Engineer: The surface to cover is a stretch of beta strands and neighbouring loops, mixing charged and hydrophobic side chains, on a DUF6883 domain-containing protein. The binder is an antibody Fv.

Target: MPIPDAERAVVDDAKVRDYLLNLGHPDGGSKAIWFHSLGYTRDDWHYLAADLLAIAMNCDGFDTETTRFGVKYKASGSVGRPNHYPGLVRTVWIVEDNDPPRLVTAYPDDKQ

Starting design: VH: QITLKESGPTLVKPTQTLTLTCTFSGFSLSTPGVAVSWIRQPPGKALEWLASISSKKPNLYNPSLKSRLTVTKDTSKNQVVLTMTNMDPVDTATYYCARETLAGFVYWGQGTLVTVSS VL: DIQMTQSPSSLSTSVGDRVTITCRASQDVEAELAWYQQKPGKAPKLLIYDADVLESGVASRFSGSGSGTDFTFTISSLQPEDVATYFCQQDYLGYQTFGQGTKLEIK

Analyst: Every structure and change in binding here comes from computation, not measurement. Numbering runs sequentially along each chain. H: and L: mark the binder's heavy and light chains, and target residues have no prefix.

Engineer: Does H:E100N, in CDR-H3, weaken or strengthen the grip?

Analyst: The starting design has no reliable pose, so the glutamate's partners are unknown. The mutation weakens the predicted grip. The mutant cannot be placed either, leaving no contacts to explain why.

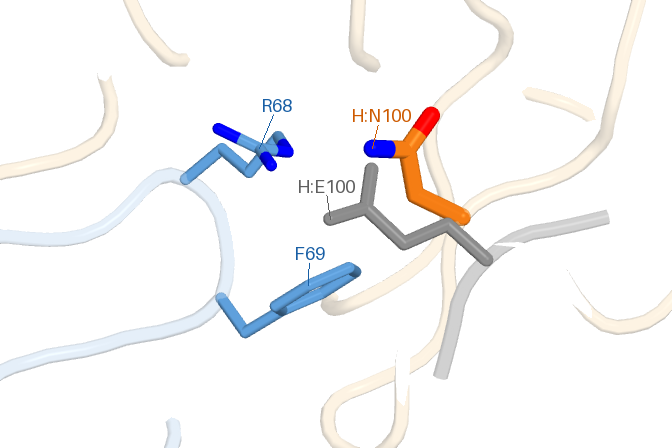
H:E100N near R68 and F69, with the old side chain gray, the new one orange and target residues blue. The close-ups each come from a single predicted structure, whose polar contacts are dashed; the text counts only contacts that most of the models share.

Engineer: Weaker or stronger: the binder with L:Q96W, in CDR-L3?

Analyst: The glutamine's contacts are also unknown. Weaker, by prediction. The pose stays uncertain with the bulky tryptophan, and so does the cause.

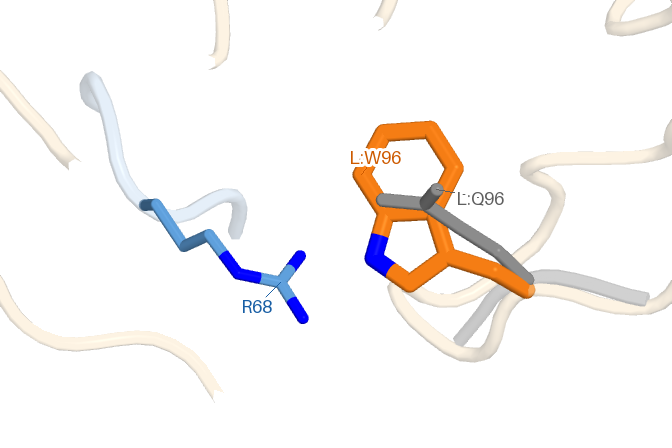
L:Q96W near R68.

Engineer: Evaluate the effect of L:Y92T on affinity.

Analyst: This replaces a CDR-L3 aromatic ring, partners unknown, with a small polar group. There is no discernible effect on computed affinity, and still no dependable pose. Tyrosine stays.

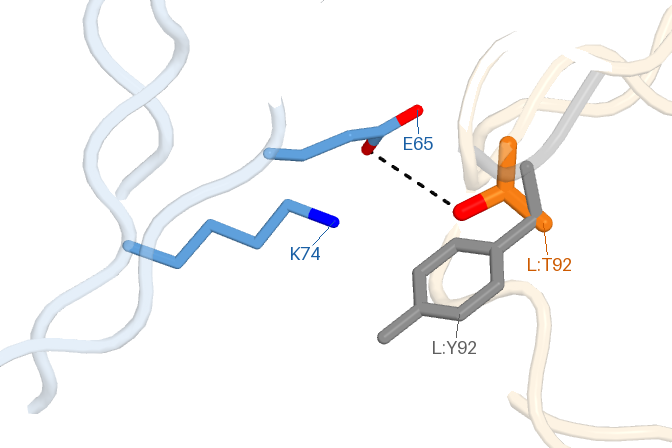
L:Y92T near E65 and K74.

Engineer: Give me a call on H:E100S: keep, cut, or indifferent?

Analyst: Cut; predicted binding worsens. Serine removes the glutamate's charge and reach, but neither design is placed well enough to show what that costs.

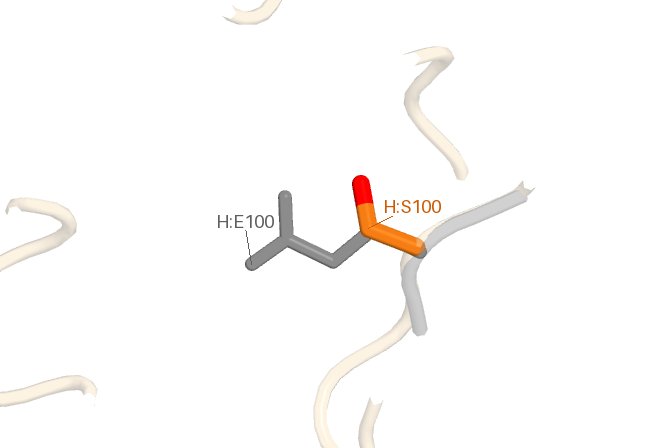
H:E100S, with the old binder laid onto the new pose and no target residue close enough to draw.

Engineer: Does removing that side chain altogether, with H:E100G, loosen or tighten the grip?

Analyst: It loosens the modelled grip, again without a trustworthy pose. Asparagine, serine and glycine all fall short, suggesting that glutamate's charge or length matters.

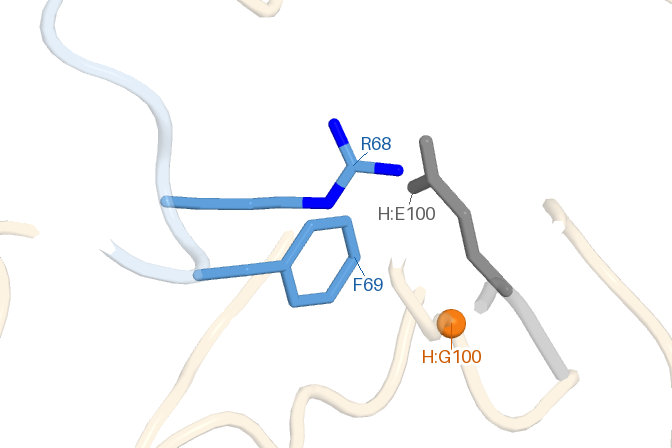
H:E100G near R68 and F69.

Engineer: Weaker or stronger with H:S54D, in CDR-H2?

Analyst: The serine has no assignable partners. Stronger, the prediction says, and a credible pose emerges with H:D54 forming a salt bridge to R68. Pairing with that loop arginine probably anchors the binder. This mutant becomes the current lead.

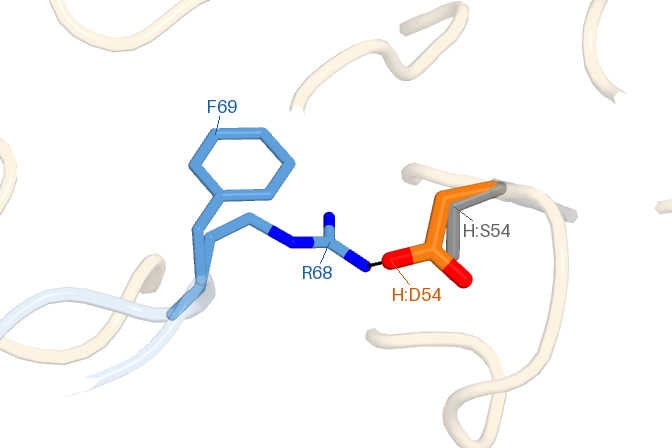
H:S54D near R68 and F69, with the old binder laid onto the new pose.

Engineer: How does H:S52W, in the same CDR, affect affinity?

Analyst: The serine hydrogen-bonds to R68. Predicted affinity decreases sharply, and the pose becomes unreliable. There is probably too little room for tryptophan beside the arginine.

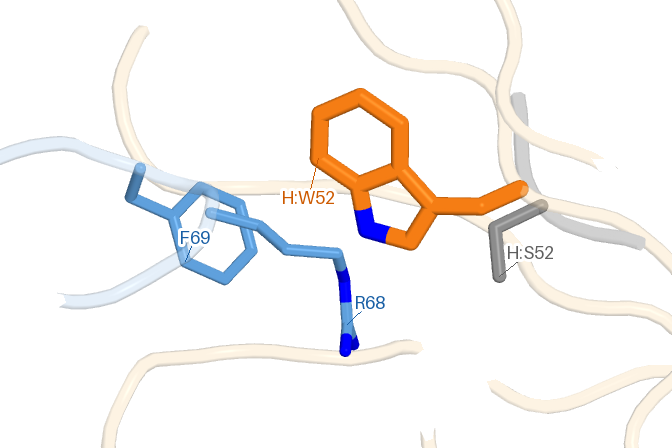
H:S52W near R68 and F69.

Engineer: Keep, cut, or indifferent on H:G33Y, in CDR-H1?

Analyst: The glycine only grazes F69, E96 and R102. Keep; computed binding improves. Tyrosine rests against F69 and I94, plausibly covering hydrophobic surface that glycine leaves open. H:L102 gains contact and a backbone hydrogen bond with K72, and L:D50 meets E65, though H:E100 leaves F69. The current lead now carries H:S54D+H:G33Y.

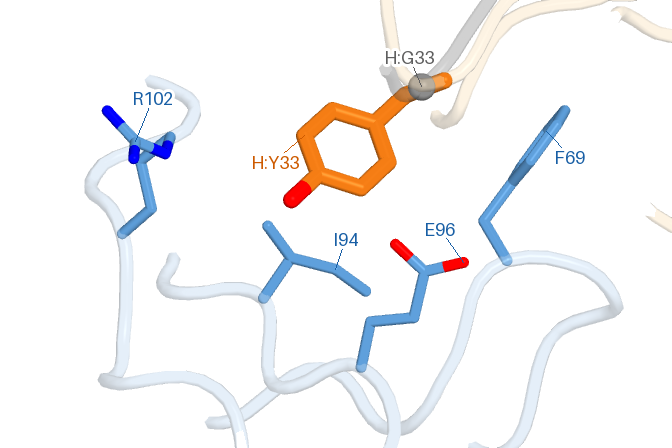
H:G33Y near F69, I94, E96 and R102.

Engineer: Does L:G94E, in CDR-L3, weaken or strengthen the hold?

Analyst: This glycine just brushes R68. The mutation weakens the predicted hold. Glutamate finds no stable partner, while H:K57 loses R68 and F69, and L:D50 loses E65. The added side chain may disturb the fit without pairing with the arginine.

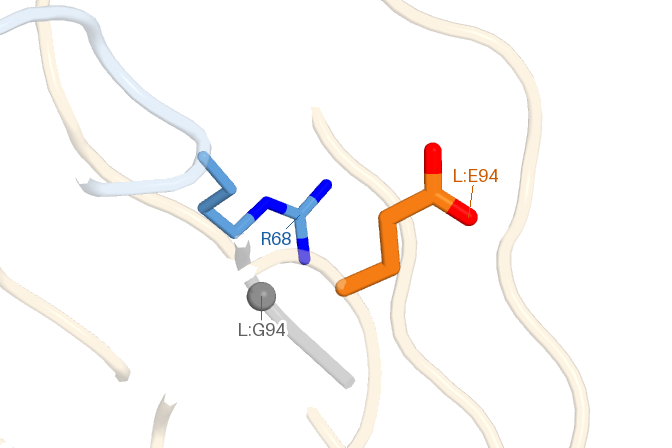
L:G94E near R68.

Engineer: Weaker or stronger: H:D54E?

Analyst: The aspartate makes the salt bridge to R68. Neither, as modelled. Glutamate preserves the bridge and touches F69, as does H:E100, while H:K57 trades its packing there for a hydrogen bond to R68's backbone. Charge seems to matter more than length. The current lead keeps aspartate.

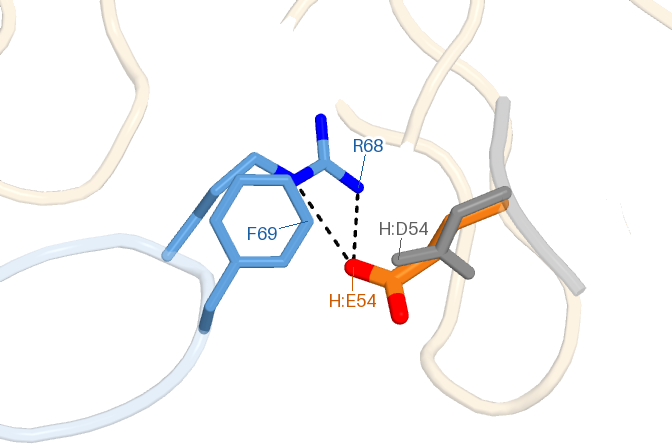
H:D54E near R68 and F69.

Engineer: Evaluate L:S56H, in CDR-L2.

Analyst: The serine lies against D27 and hydrogen-bonds to its backbone. Expected affinity is essentially unchanged. Histidine bonds to P26's backbone and to S30, and touches D27 and G29. Contacts lost elsewhere with R68, E65 and K111 may offset those gains. Serine stays.

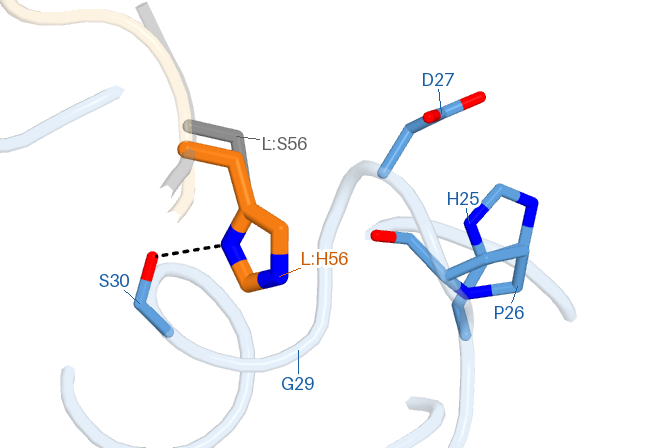
L:S56H near H25, P26, D27, G29 and S30 of the target.

Engineer: Your call on H:L102F, in CDR-H3?

Analyst: The leucine nestles among T67, F69, K72, I94 and V104, with its backbone bonded to K72. Cut; predicted binding worsens greatly, and no convincing pose remains. The site probably fits a branched side chain too closely to admit a rigid ring.

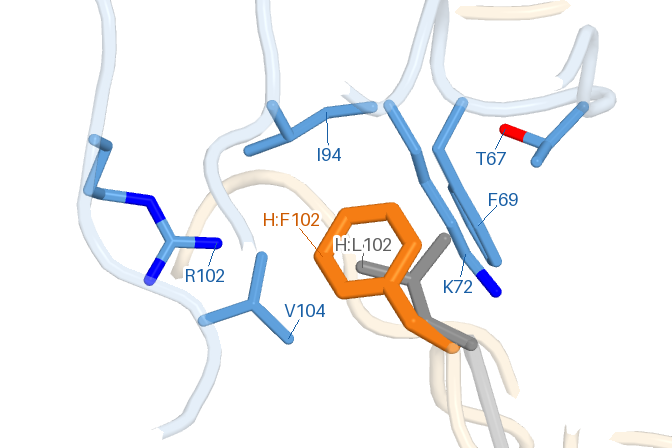
H:L102F among T67, F69, K72, I94, R102 and V104.

Engineer: Does L:S56I weaken or strengthen the grip?

Analyst: That is the serine bonded to D27's backbone. The computed grip weakens. Isoleucine still touches D27 but loses the bond, and contacts with R68, K74 and K111 drop away elsewhere. Since histidine is tolerated, this position appears to prefer a hydrogen-bonding side chain.

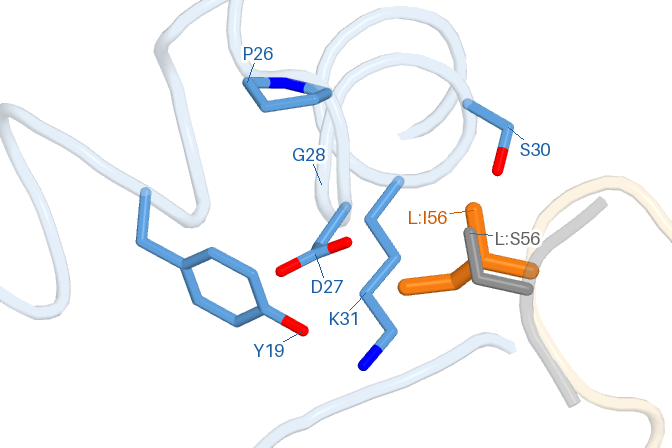
L:S56I near Y19, P26, D27, G28, S30 and K31.

Engineer: Weaker or stronger with L:D52I, also in CDR-L2?

Analyst: The aspartate sits against K111 in a salt bridge. Weaker, by prediction. Isoleucine makes no lasting contact, H:S52 loses its bond to R68, and L:S56 its packing against D27. Losing the charge pair is the likely cause.

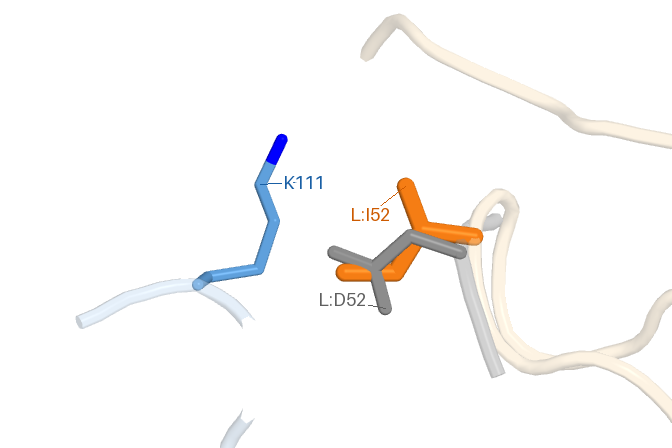
L:D52I near K111.

Engineer: What does L:E32R, in CDR-L1, do to affinity?

Analyst: The glutamate bridges to K72 but presses against the similarly charged E65. Predicted affinity increases. Arginine bridges to E65 and reaches T67, L:L93 gains a backbone-to-backbone hydrogen bond with T66, and H:E100 regains F69. Together these apparently outweigh placing a positive charge near K72. The mutation joins the current lead.

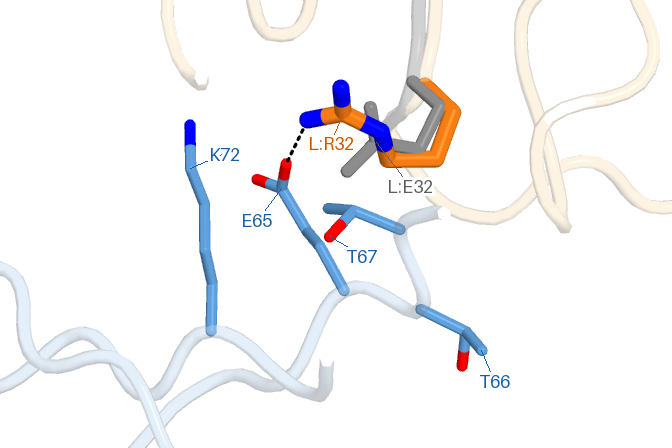
L:E32R near E65, T66, T67 and K72.

Engineer: Keep, cut, or indifferent on the nearby L:E30R?

Analyst: This glutamate touches E65 and hydrogen-bonds to T66's side chain and backbone. Cut; modelled binding worsens severely. Arginine holds nothing steadily, and H:K57, L:A31 and L:R32 lose packing against E96, E65 and T66's neighbour T67, respectively. The position likely needs a hydrogen-bond acceptor, which arginine's side chain cannot supply.

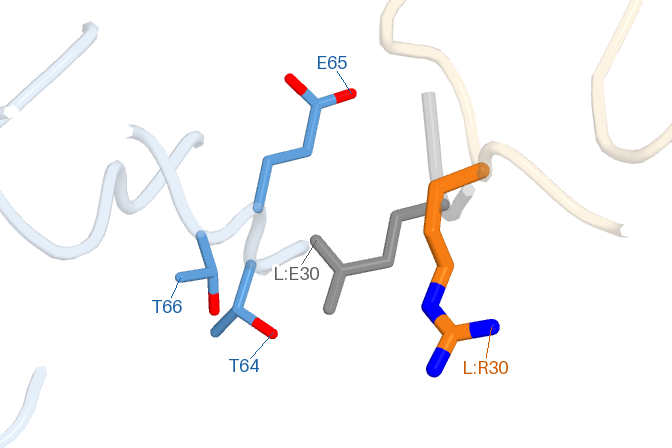
L:E30R near T64, E65 and T66.

Engineer: Does H:S52R loosen or tighten the hold?

Analyst: In the current lead, this serine only skims R68. The predicted hold is far looser, with no settled pose. Repulsion from R68 may contribute, but tryptophan's similar result points to bulk.

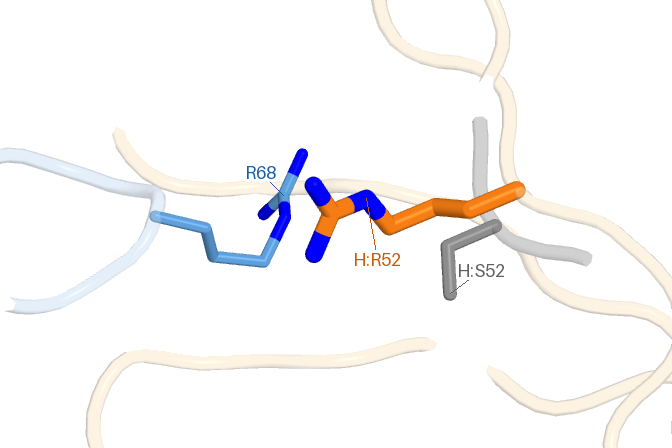
H:S52R near R68.

Engineer: Weaker or stronger: L:A31N, in CDR-L1?

Analyst: The alanine leans on E65. Weaker, as computed. Asparagine keeps that contact, but L:E30 and L:R32 lose their packing against E65, and L:Y92 against T66. The larger side chain may displace its neighbours.

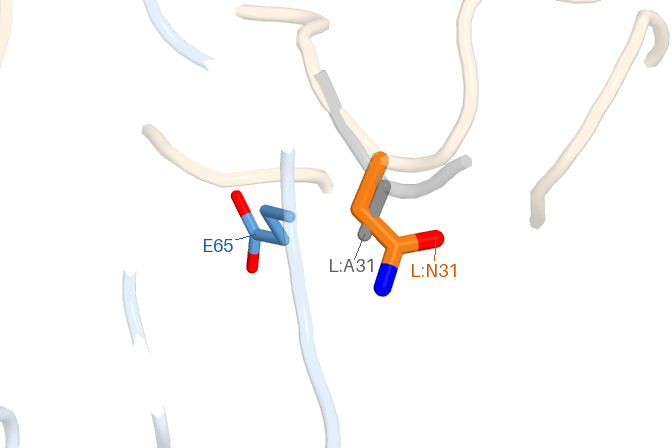
L:A31N near E65.

Engineer: Which design comes out best overall?

Analyst: The one carrying H:G33Y+H:S54D+L:E32R. It is predicted to bind far better than the start, with a confidently modelled interface.

Final design: VH: QITLKESGPTLVKPTQTLTLTCTFSGFSLSTPYVAVSWIRQPPGKALEWLASIDSKKPNLYNPSLKSRLTVTKDTSKNQVVLTMTNMDPVDTATYYCARETLAGFVYWGQGTLVTVSS VL: DIQMTQSPSSLSTSVGDRVTITCRASQDVEARLAWYQQKPGKAPKLLIYDADVLESGVASRFSGSGSGTDFTFTISSLQPEDVATYFCQQDYLGYQTFGQGTKLEIK

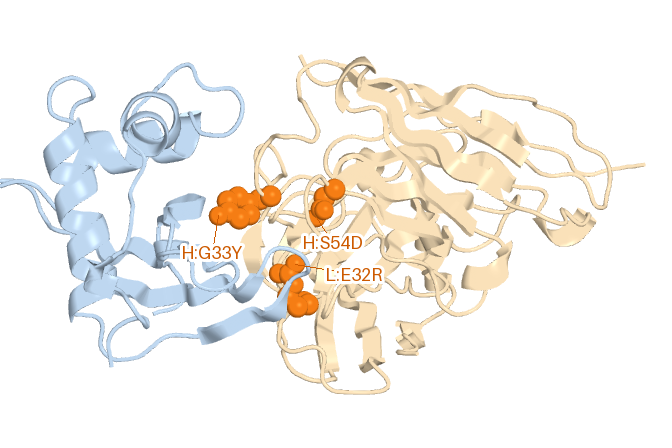
The final complex, with the target pale blue, the binder pale orange and the mutated side chains as orange spheres.

Engineer: So what does this target want from a binder?

Analyst: Around R68 and F69, the predictions favor an acid of either length at H:54 to pair with R68, tyrosine at H:33 over F69 and I94, and glutamate retained at H:100. Leucine suits H:102, among F69, K72, I94 and V104.

Along the E65 strand, they favor arginine at L:32, a small residue at L:31 and glutamate at L:30 to bond with T66. L:D50 bridges to K72 and K74, though no mutant tests it. At the edges, they prefer a hydrogen-bonding side chain at L:56 and aspartate over isoleucine at L:52, although its K111 bridge is absent from the final model.

They argue against bulk at H:52, phenylalanine at H:102, glutamate at L:94 and hydrophobic replacements for polar contacts. A nearby opposite charge is not enough to justify a mutation: the same glutamate-to-arginine swap helps predicted binding at L:32 and badly harms it at L:30, so check what the existing side chain holds first.